We begin with an 86-residue helical minibinder that, as modelled, has no settled way of sitting on its target. That target is a peptidase C-terminal archaeal/bacterial domain-containing protein from Psychrobacter sp. FDAARGOS_221.

Here is the target sequence, which may be one domain of the protein: MKPLKQLAALAALMIAMPFAQASVYSEIEDSDAALAGQGFYPSHDEDGTGALAENEEKLTEFVLTRNETYMFTAVCDDDCTDIDLYVYDDNGQLIELDDEDDDFPIVGFTAEYSGSYYAEVTMYECATKYCGYIVRAYKEAQLGY

And here is the starting binder: MEKKVEKFAEKVIKYVKKGEKDIEIKAASSVFIFYLERYLKSKEKFSKKLYEKAVEALELLIEYYKDDPGRLEELKTLLKKVKENR

Co-folded model of the target and the binder:
């Protein structure tokens, strides 16, 4: 009986190199660096990611903790010049928005309850058929450290 | 890079003048400062439009952060660098 049965699975990981997403990854790195300047760091392991055509939107769920202060940013690729960010509570009520004419919306608020919140990205200006985006949540670093 | 600095200078100016929430002003200022520092390191000259907006944003932030000595000193240093790059 041959014991080395997992070798084929390791080869598959080498194929998953993203090359079409390079500009989005550069933009999210800038987001992280900028928010670190105010003491905010990524708070969740999963982001909202995807690709949207012009005038399309996508909701991403984030579970937040009551009385914690959060920032959300959205970034998009080089073909995108205007995306907007909206955050809703679990009743569908708008909490905050950034609909400025730019490609780096930022919103911030203190969570009033623990539970689900929904970040909506709306793709307003995309020069190609689809533009990639990332929405990321950040939390204020704990004081005293 | 120039467009990012200009857009975020405008965002800072708008937010400060509008009396936006403290967290929003601080977030916009951090992004503005991040791109402004990268632009200054690039040694590109400031166009008249970019110079005027960057100076206005920095002056508003200097007043906004007047009670934060560390941030205030950083902003004054940036303002000096921008004026030297005129």
């Amino acid at each position: 009986m041959k014991p080395l049965k997992q070798l084929a699975a390791l080869a598959a990981l080498m194929i998953a190199m993203p090359f079409a997403q390079a500009s989005v990854y550069s933009e999210i790195e800038d987001s992280d660096a900028a928010l670190a300047g105010q003491g905010f760091y990524p708070s969740h392991d999963e982001d909202g990611t995807g690709a949207l055509a012009e005038n399309e939107e996508k909701l991403t769920e984030f579970v937040l903790t009551r009385n914690e202060t959060y920032m959300f940013t959205a970034v998009c690729d080089d073909d995108c010049t205007d995306i907007d960010l909206y955050v809703y509570d679990d009743n569908g009520q708008l909490i905050e928005l950034d609909d400025e004419d730019d490609d780096f919306p930022i919103v911030g608020f203190t969570a009033e309850y623990s539970g689900s919140y929904y970040a909506e990205v709306t793709m307003y200006e995309c020069a190609t058929k689809y533009c990639g985006y990332i929405v990321r949540a950040y939390k204020e670093a704990q004081l005293g450290y | 890079m120039e467009k990012k600095v200009e857009k975020f200078a405008e965002k800072v100016i708008k937010y400060v003048k509008k009396g936006e929430k403290d967290i929003e002003i601080k977030a916009a200022s951090s992004v503005f400062i991040f791109y402004l520092e990268r632009y200054l390191k690039s040694k590109e000259k400031f166009s008249k439009k970019l110079y005027e907006k960057a100076v206005e944003a920095l002056e508003l932030l200097i007043e906004y952060y007047k009670d934060d000595p560390g941030r205030l000193e950083e902003l004054k240093t940036l303002l000096k660098k921008v004026k030297e790059n005129r």

Every structure and outcome here is computed, and none is measured in an assay. Each step edits the best binder so far, which we call the parent, and is judged against it.

The first step brings Glu20Lys, Ala27Gly and Lys83Arg, and on this prediction they would make binding stronger. The binder now finds a definite position. Its Lys20, in a loop, grazes target Leu97, and Gly27, in helix 2, lightly meets target Leu35, Met71 and Ile106. Arg83, in helix 4, makes no lasting contact. Trading a negative charge for a positive one may suit this acidic target, but such faint contacts explain little. All three edits carry forward.

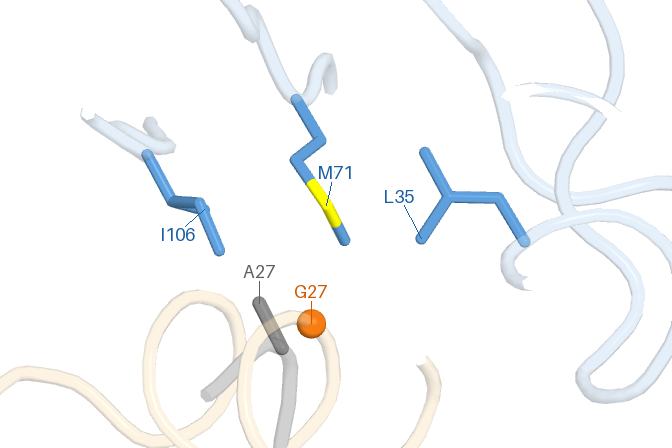
Ala27Gly beside target Leu35, Met71 and Ile106, with close-ups showing the old side chain in gray, the new in orange and target residues in blue. Here and below, any dashes link polar atoms that lie close in one sampled model; the text counts only contacts that most of the models share.

Next come Tyr35Glu and Arg38Ser, in helix 2, and the predicted effect is a far looser hold. In the parent, both residues engage target Asp30, the tyrosine through a hydrogen bond and packing, the arginine through a salt bridge. The variant cannot be placed reliably. Plausibly, we have taken away the aspartate's partners and offered it a repelling charge instead. We keep the parent.

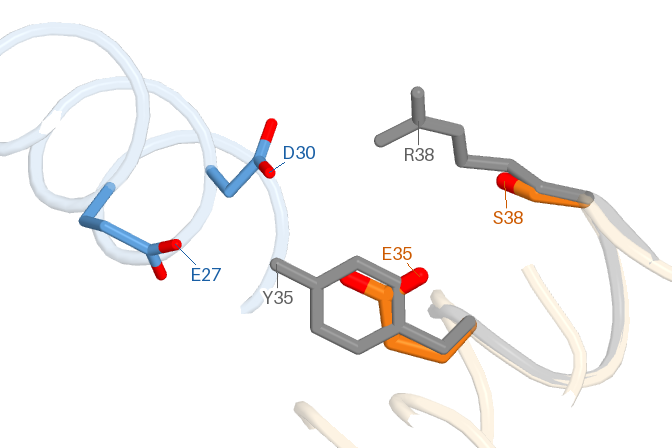
Tyr35Glu and Arg38Ser laid onto the parent's pose, near target Glu27 and Asp30.

When Ile23Phe, Ser30Val and Phe34Tyr enter helix 2, modelled binding declines sharply. The parent's Ile23 nestles against target Phe40, Thr69, Met71 and Gly108, its Ser30 against target Gln38, and its Phe34 against target Asp30, Ala33 and Ala34. Afterwards, no dependable arrangement emerges. An aromatic ring may be too bulky for position 23, though we cannot separate the edits. This variant is dropped.

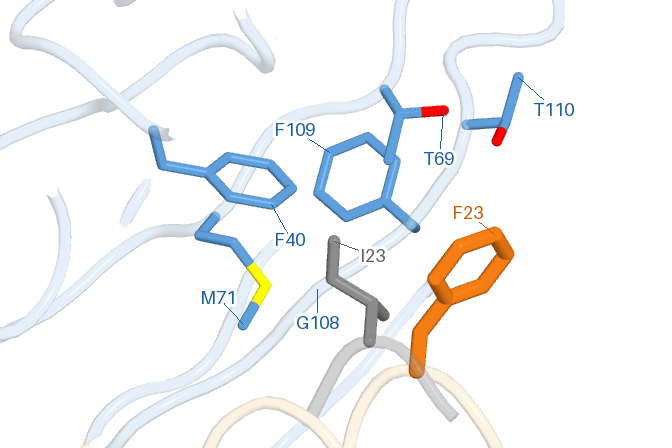
Ile23Phe among target Phe40, Thr69, Met71, Gly108, Phe109 and Thr110.

Now the binder is modified through Gly27Ala and Ser30Ile, and its computed affinity holds steady. Ala27 rests more fully on target Met71 and Ile106 than glycine does, and Ile30 reaches beyond target Gln38 to Ala34 and Leu35. Meanwhile helix 1 trades contacts, its Lys11 letting go of target Phe104 and Ile106. Gains and losses may cancel, and the parent stays.

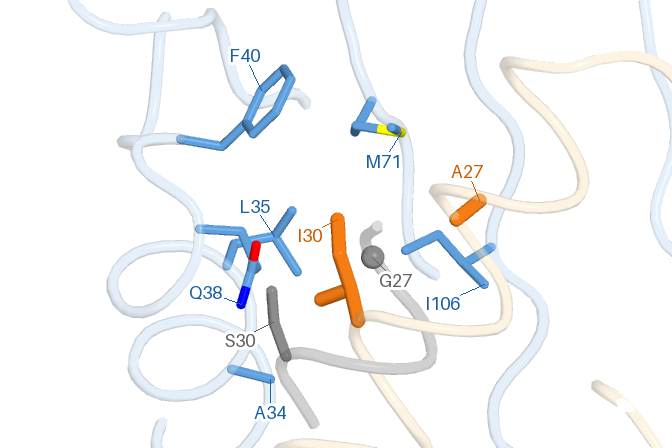
Gly27Ala and Ser30Ile with target Ala34, Leu35, Gln38, Phe40, Met71 and Ile106.

Tyr15Phe, in helix 1, would on this prediction make binding far stronger. The tyrosine hydrogen-bonds to target Asp98 and the backbone of Ile106, while phenylalanine simply lies against both. Among the shifts elsewhere, binder Lys20 gains a salt bridge to target Glu96. Why would losing hydrogen bonds help? A hydroxyl must shed water to enter an interface, and perhaps its bonds here do not repay that cost. Phe15 joins the parent.

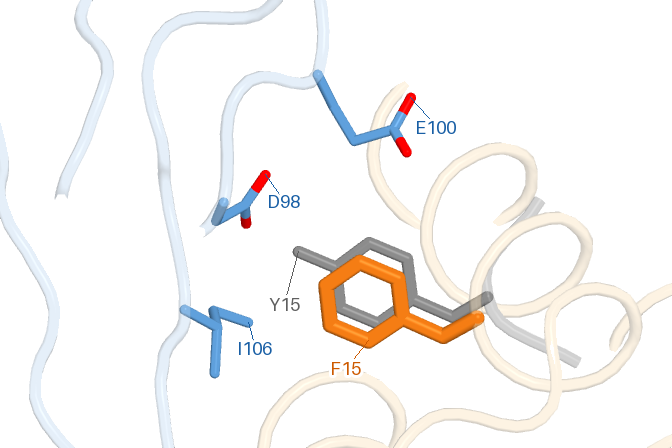
Tyr15Phe beside target Asp98, Glu100 and Ile106.

Our next edit is Lys21Leu, in the loop before helix 2, and the modelled hold is looser. Lysine forms a salt bridge with target Glu96. Leucine still touches that glutamate but cannot answer its charge, which probably accounts for the loss. We keep the lysine.

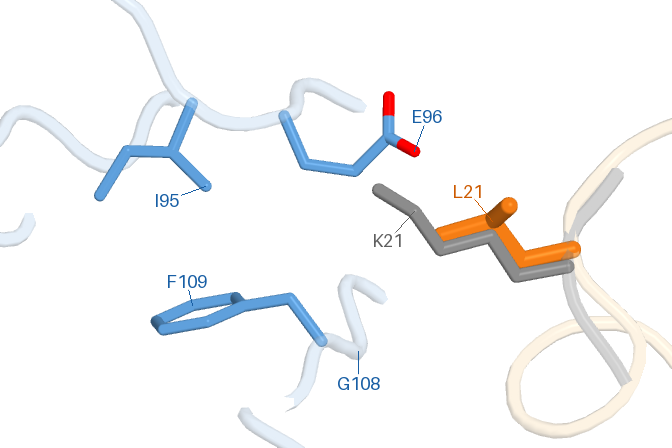
Lys21Leu with target Ile95, Glu96, Gly108 and Phe109.

When Ser30Ala and Phe34Tyr are introduced into helix 2, predicted binding improves. Ala30 keeps the contact with target Gln38 and adds Leu35. Tyr34 preserves the ring's packing on target Asp30, Ala33 and Ala34, and adds a hydrogen bond to that aspartate. Either edit could be responsible, and both carry forward. Since Phe34Tyr also appears in the third step, that collapse more likely reflects its companions.

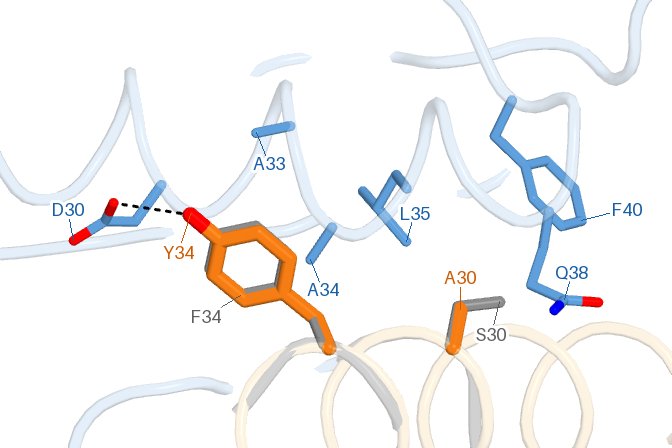
Ser30Ala and Phe34Tyr with target Asp30, Ala33, Ala34, Leu35, Gln38 and Phe40.

With Lys11Arg, Gly27Asp and Tyr34His, the binder's computed affinity falls steeply. The parent's Lys11, in helix 1, pairs with target Asp98 and Asp102, hydrogen-bonds to the backbone of Phe104 and leans on Ile106. Arginine keeps the charge but may not fit that network. Aspartate at binder position 27 would face a hydrophobic patch, and histidine may miss the tyrosine's bond to target Asp30. With no trustworthy placement for the variant, these remain guesses, and the parent stands.

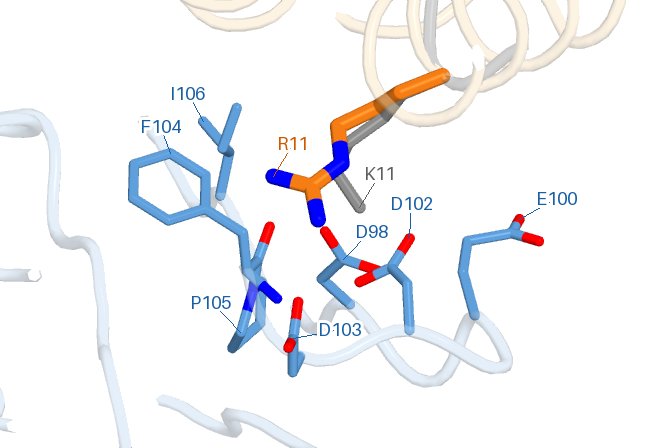
Lys11Arg laid onto the parent's pose, with target Asp98, Glu100, Asp102, Asp103, Phe104, Pro105 and Ile106.

Arg38Lys in helix 2 and Lys49Glu in helix 3 are predicted to leave binding about the same. In this parent, the binder's Arg38 no longer has a stable partner, and lysine restores the salt bridge to target Asp30. Binder position 49 stays out of contact either way. So an added salt bridge need not pay, perhaps because water competes for both charges. Neither edit is kept.

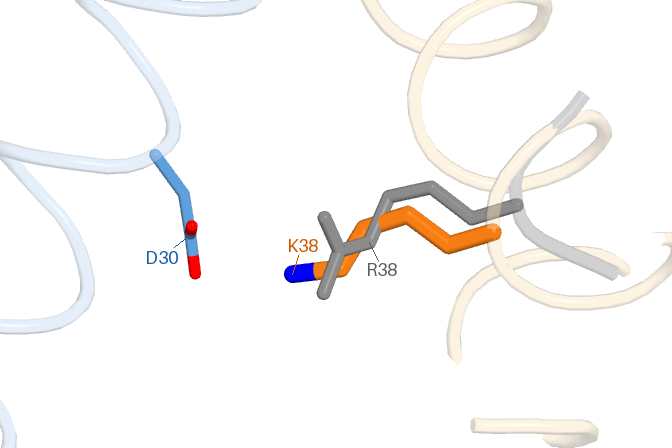
Arg38Lys beside target Asp30.

Then we have Ala30Leu, Arg71His and Glu74Asn, and the expected hold is looser. Leu30 meets the same target residues as alanine, Leu35 and Gln38. In helix 4, His71 only brushes target Gln38, where arginine makes a hydrogen bond, and Asn74 loses glutamate's faint touch on it. Binder Lys26 also loses its salt bridge to target Glu140. The shorter helix 4 side chains may lack reach, though the leucine could contribute. We stay with the parent.

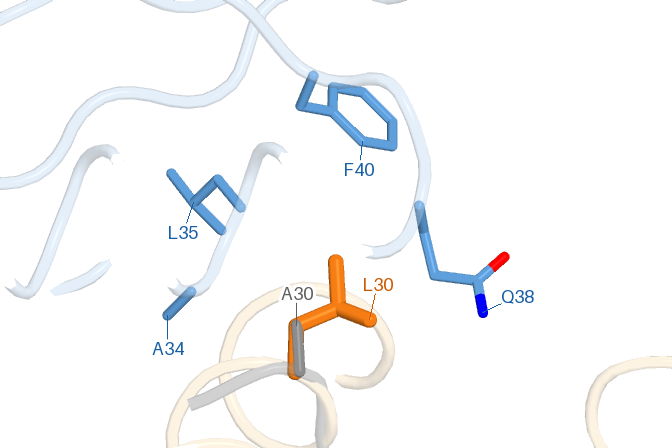
Ala30Leu with target Ala34, Leu35, Gln38 and Phe40.

When Glu24Gln goes into helix 2, computed binding declines. The binder's glutamate sits close to target Glu96, so removing its charge should relieve a repulsion. Glutamine keeps the hydrogen bond to the backbone of target Gly108 and adds one to that of Ile106. But packing against Gly108 disappears, and helix 1 shifts its contacts, with Lys11 leaving target Ile106 and Phe15 leaving target Asp98. Those changes may outweigh the relief, although the contacts give no clear answer. Glu24 stays.

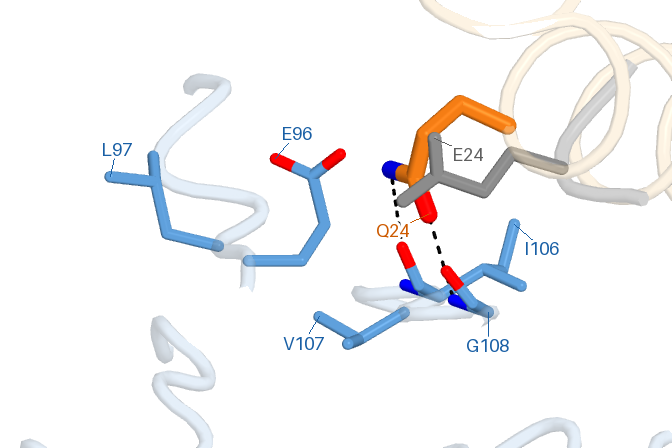
Glu24Gln with target Glu96, Leu97, Ile106, Val107 and Gly108.

The binder is next modified through Lys14Arg and Val31Met, and its predicted affinity rises. In helix 1, lysine pairs with target Glu100, whereas arginine's broad charged group spans Glu100 and Asp102. In helix 2, the longer methionine keeps valine's contacts with target Ala34 and Phe104 and reaches Ser31 too. Binder Arg71 also picks up a salt bridge to target Glu140. Extra reach at either edited position may be what helps, and both edits carry forward.

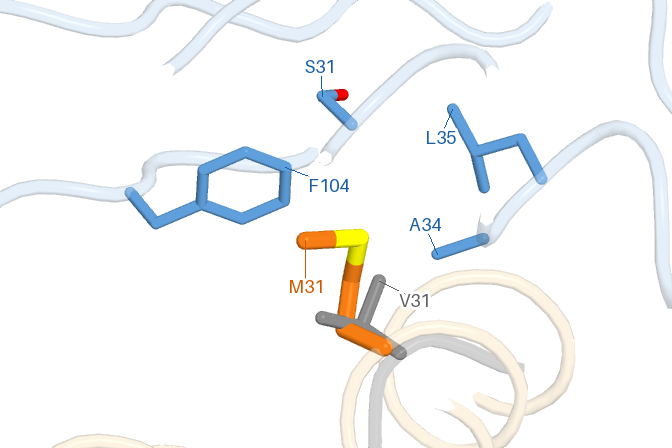
Val31Met among target Ser31, Ala34, Leu35 and Phe104.

On this prediction, Phe8Ser, Ala30Leu and Glu74Asp would make binding weaker. The parent's Phe8, in helix 1, rests on target Phe104, and its Glu74 by now hydrogen-bonds to target Gln38. The smaller serine and aspartate lose those contacts, while Leu30 again finds no new partner. The salt bridges from binder Lys26 and Arg71 to target Glu140 go too. Any of these losses could matter, and the edits are discarded.

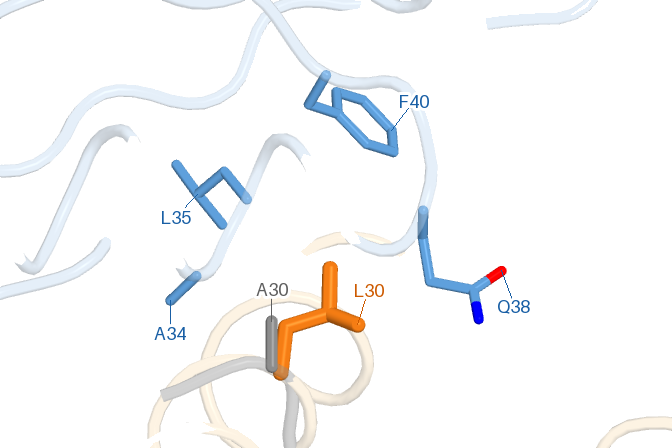
Ala30Leu beside target Ala34, Leu35, Gln38 and Phe40.

Take now Leu50Ala, Tyr65Phe and Glu74Gln, for which the modelled hold is neither appreciably tighter nor looser. Positions 50 and 65, in helix 3, have no persistent contact before or after. Gln74 keeps the hydrogen bond to target Gln38, suggesting that this bond needs no charge. The parent is unchanged.

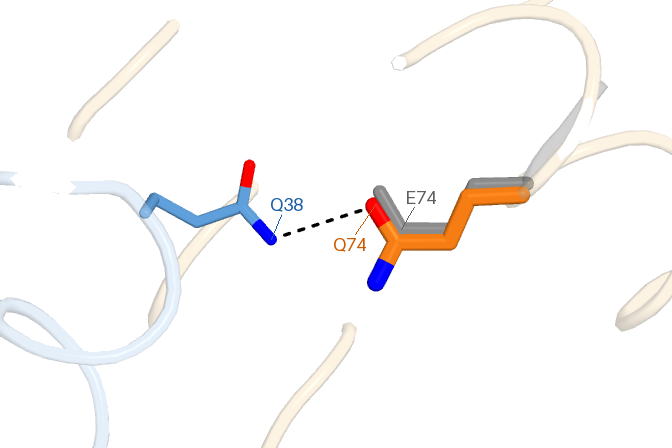
Glu74Gln beside target Gln38.

When Ile23Val and Glu74Gln are introduced, predicted binding holds steady. Valine, one carbon smaller, loses target Met71 but still sits against Phe40, Thr69 and Gly108, and Gln74 again bonds to target Gln38. This patch seems to tolerate a little less bulk, but neither edit is adopted.

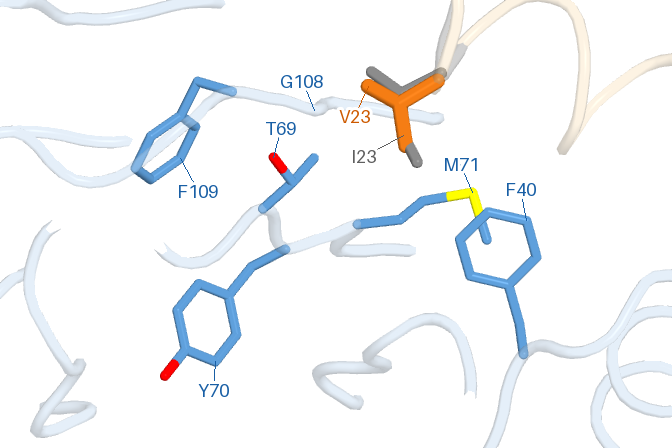
Ile23Val among target Phe40, Thr69, Tyr70, Met71, Gly108 and Phe109.

Helix 4 is then modified through Glu74Gln and Thr77Glu, and computed affinity stays about level. The hydrogen bond from position 74 to target Gln38 survives, and neither side chain at position 77 engages the target consistently. The interface appears largely undisturbed, and we retain the parent.

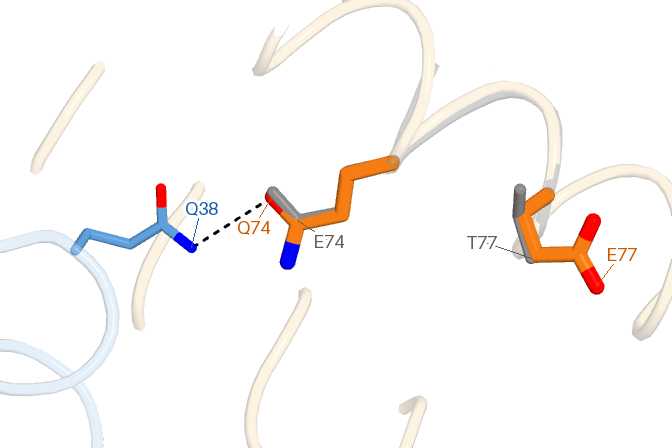
Glu74Gln and Thr77Glu with target Gln38.

Phe8Tyr, Gly27Glu and Tyr34Phe are predicted to make binding weaker. Tyr8 rests on target Phe104, as phenylalanine does. Glu27 presses against target Leu35, Met71 and Ile106, bringing a charge to a hydrophobic patch that glycine only skims. Phe34 keeps its packing but gives up the hydrogen bond to target Asp30, and binder Lys26 parts from target Glu140. The misplaced charge and the missing bonds are all plausible causes. The parent stays.

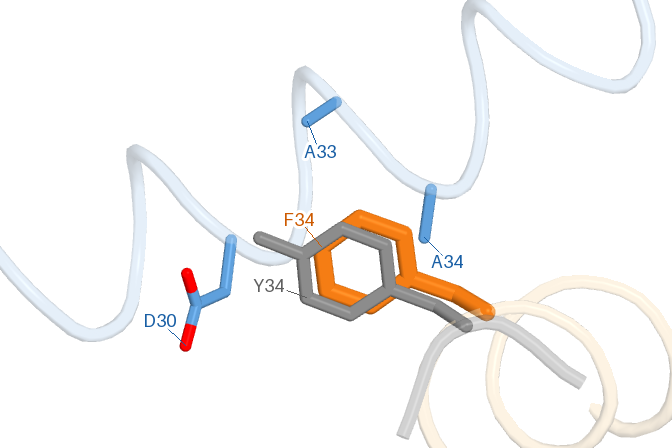
Tyr34Phe beside target Asp30, Ala33 and Ala34.

The best design overall is therefore the one from the twelfth step, carrying Lys14Arg, Tyr15Phe, Glu20Lys, Ala27Gly, Ser30Ala, Val31Met, Phe34Tyr and Lys83Arg. It has a confidently modelled interface and is predicted to bind far better than the starting design.

Here is its sequence: MEKKVEKFAEKVIRFVKKGKKDIEIKGASAMFIYYLERYLKSKEKFSKKLYEKAVEALELLIEYYKDDPGRLEELKTLLKKVRENR

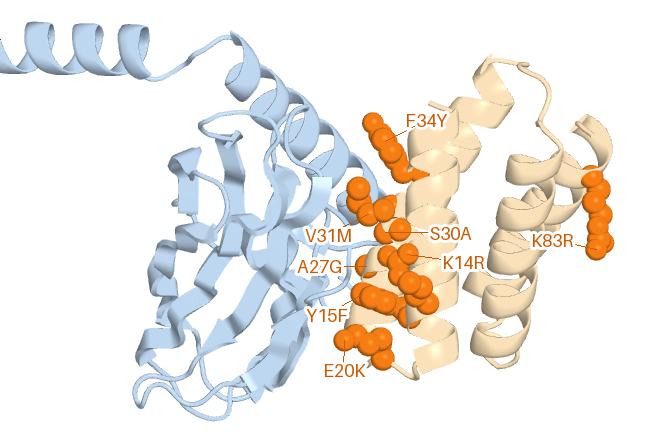
The whole final complex, with the target in pale blue, the binder in pale orange and side chains that differ from the start as orange spheres.

So what does this target want? The predictions favor positive side chains along helix 1 and the following loop. Binder Lys4, Lys7, Lys11, Arg14, Lys18 and Lys21 all pair with target acids, mostly in the stretch from Glu96 to Asp103, and the charge at position 21 has the most direct support. Among those charges, the predictions favor a ring at binder position 8, against target Phe104, and especially phenylalanine over tyrosine at 15, against target Ile106.

Along helix 2, they favor isoleucine or valine at 23, glutamate over glutamine at 24, and a small residue at 27. From edits made in groups, they also point to alanine at 30, methionine at 31, and tyrosines at 34 and 35 that hydrogen-bond to target Asp30. Binder Lys26 and Arg71 answer target Glu140, while Arg71 and a glutamate or glutamine at 74 reach target Gln38.

As for what to avoid, the predictions disfavor designs with a bulky ring at binder position 23, an acid at 27 or 35, leucine at 30, or shortened side chains at 8, 71 or 74, though each of those edits comes with others and none can be blamed alone. What they favor throughout is positive charge facing the target's acidic loop, and nonpolar side chains sized to fit the surface beside it.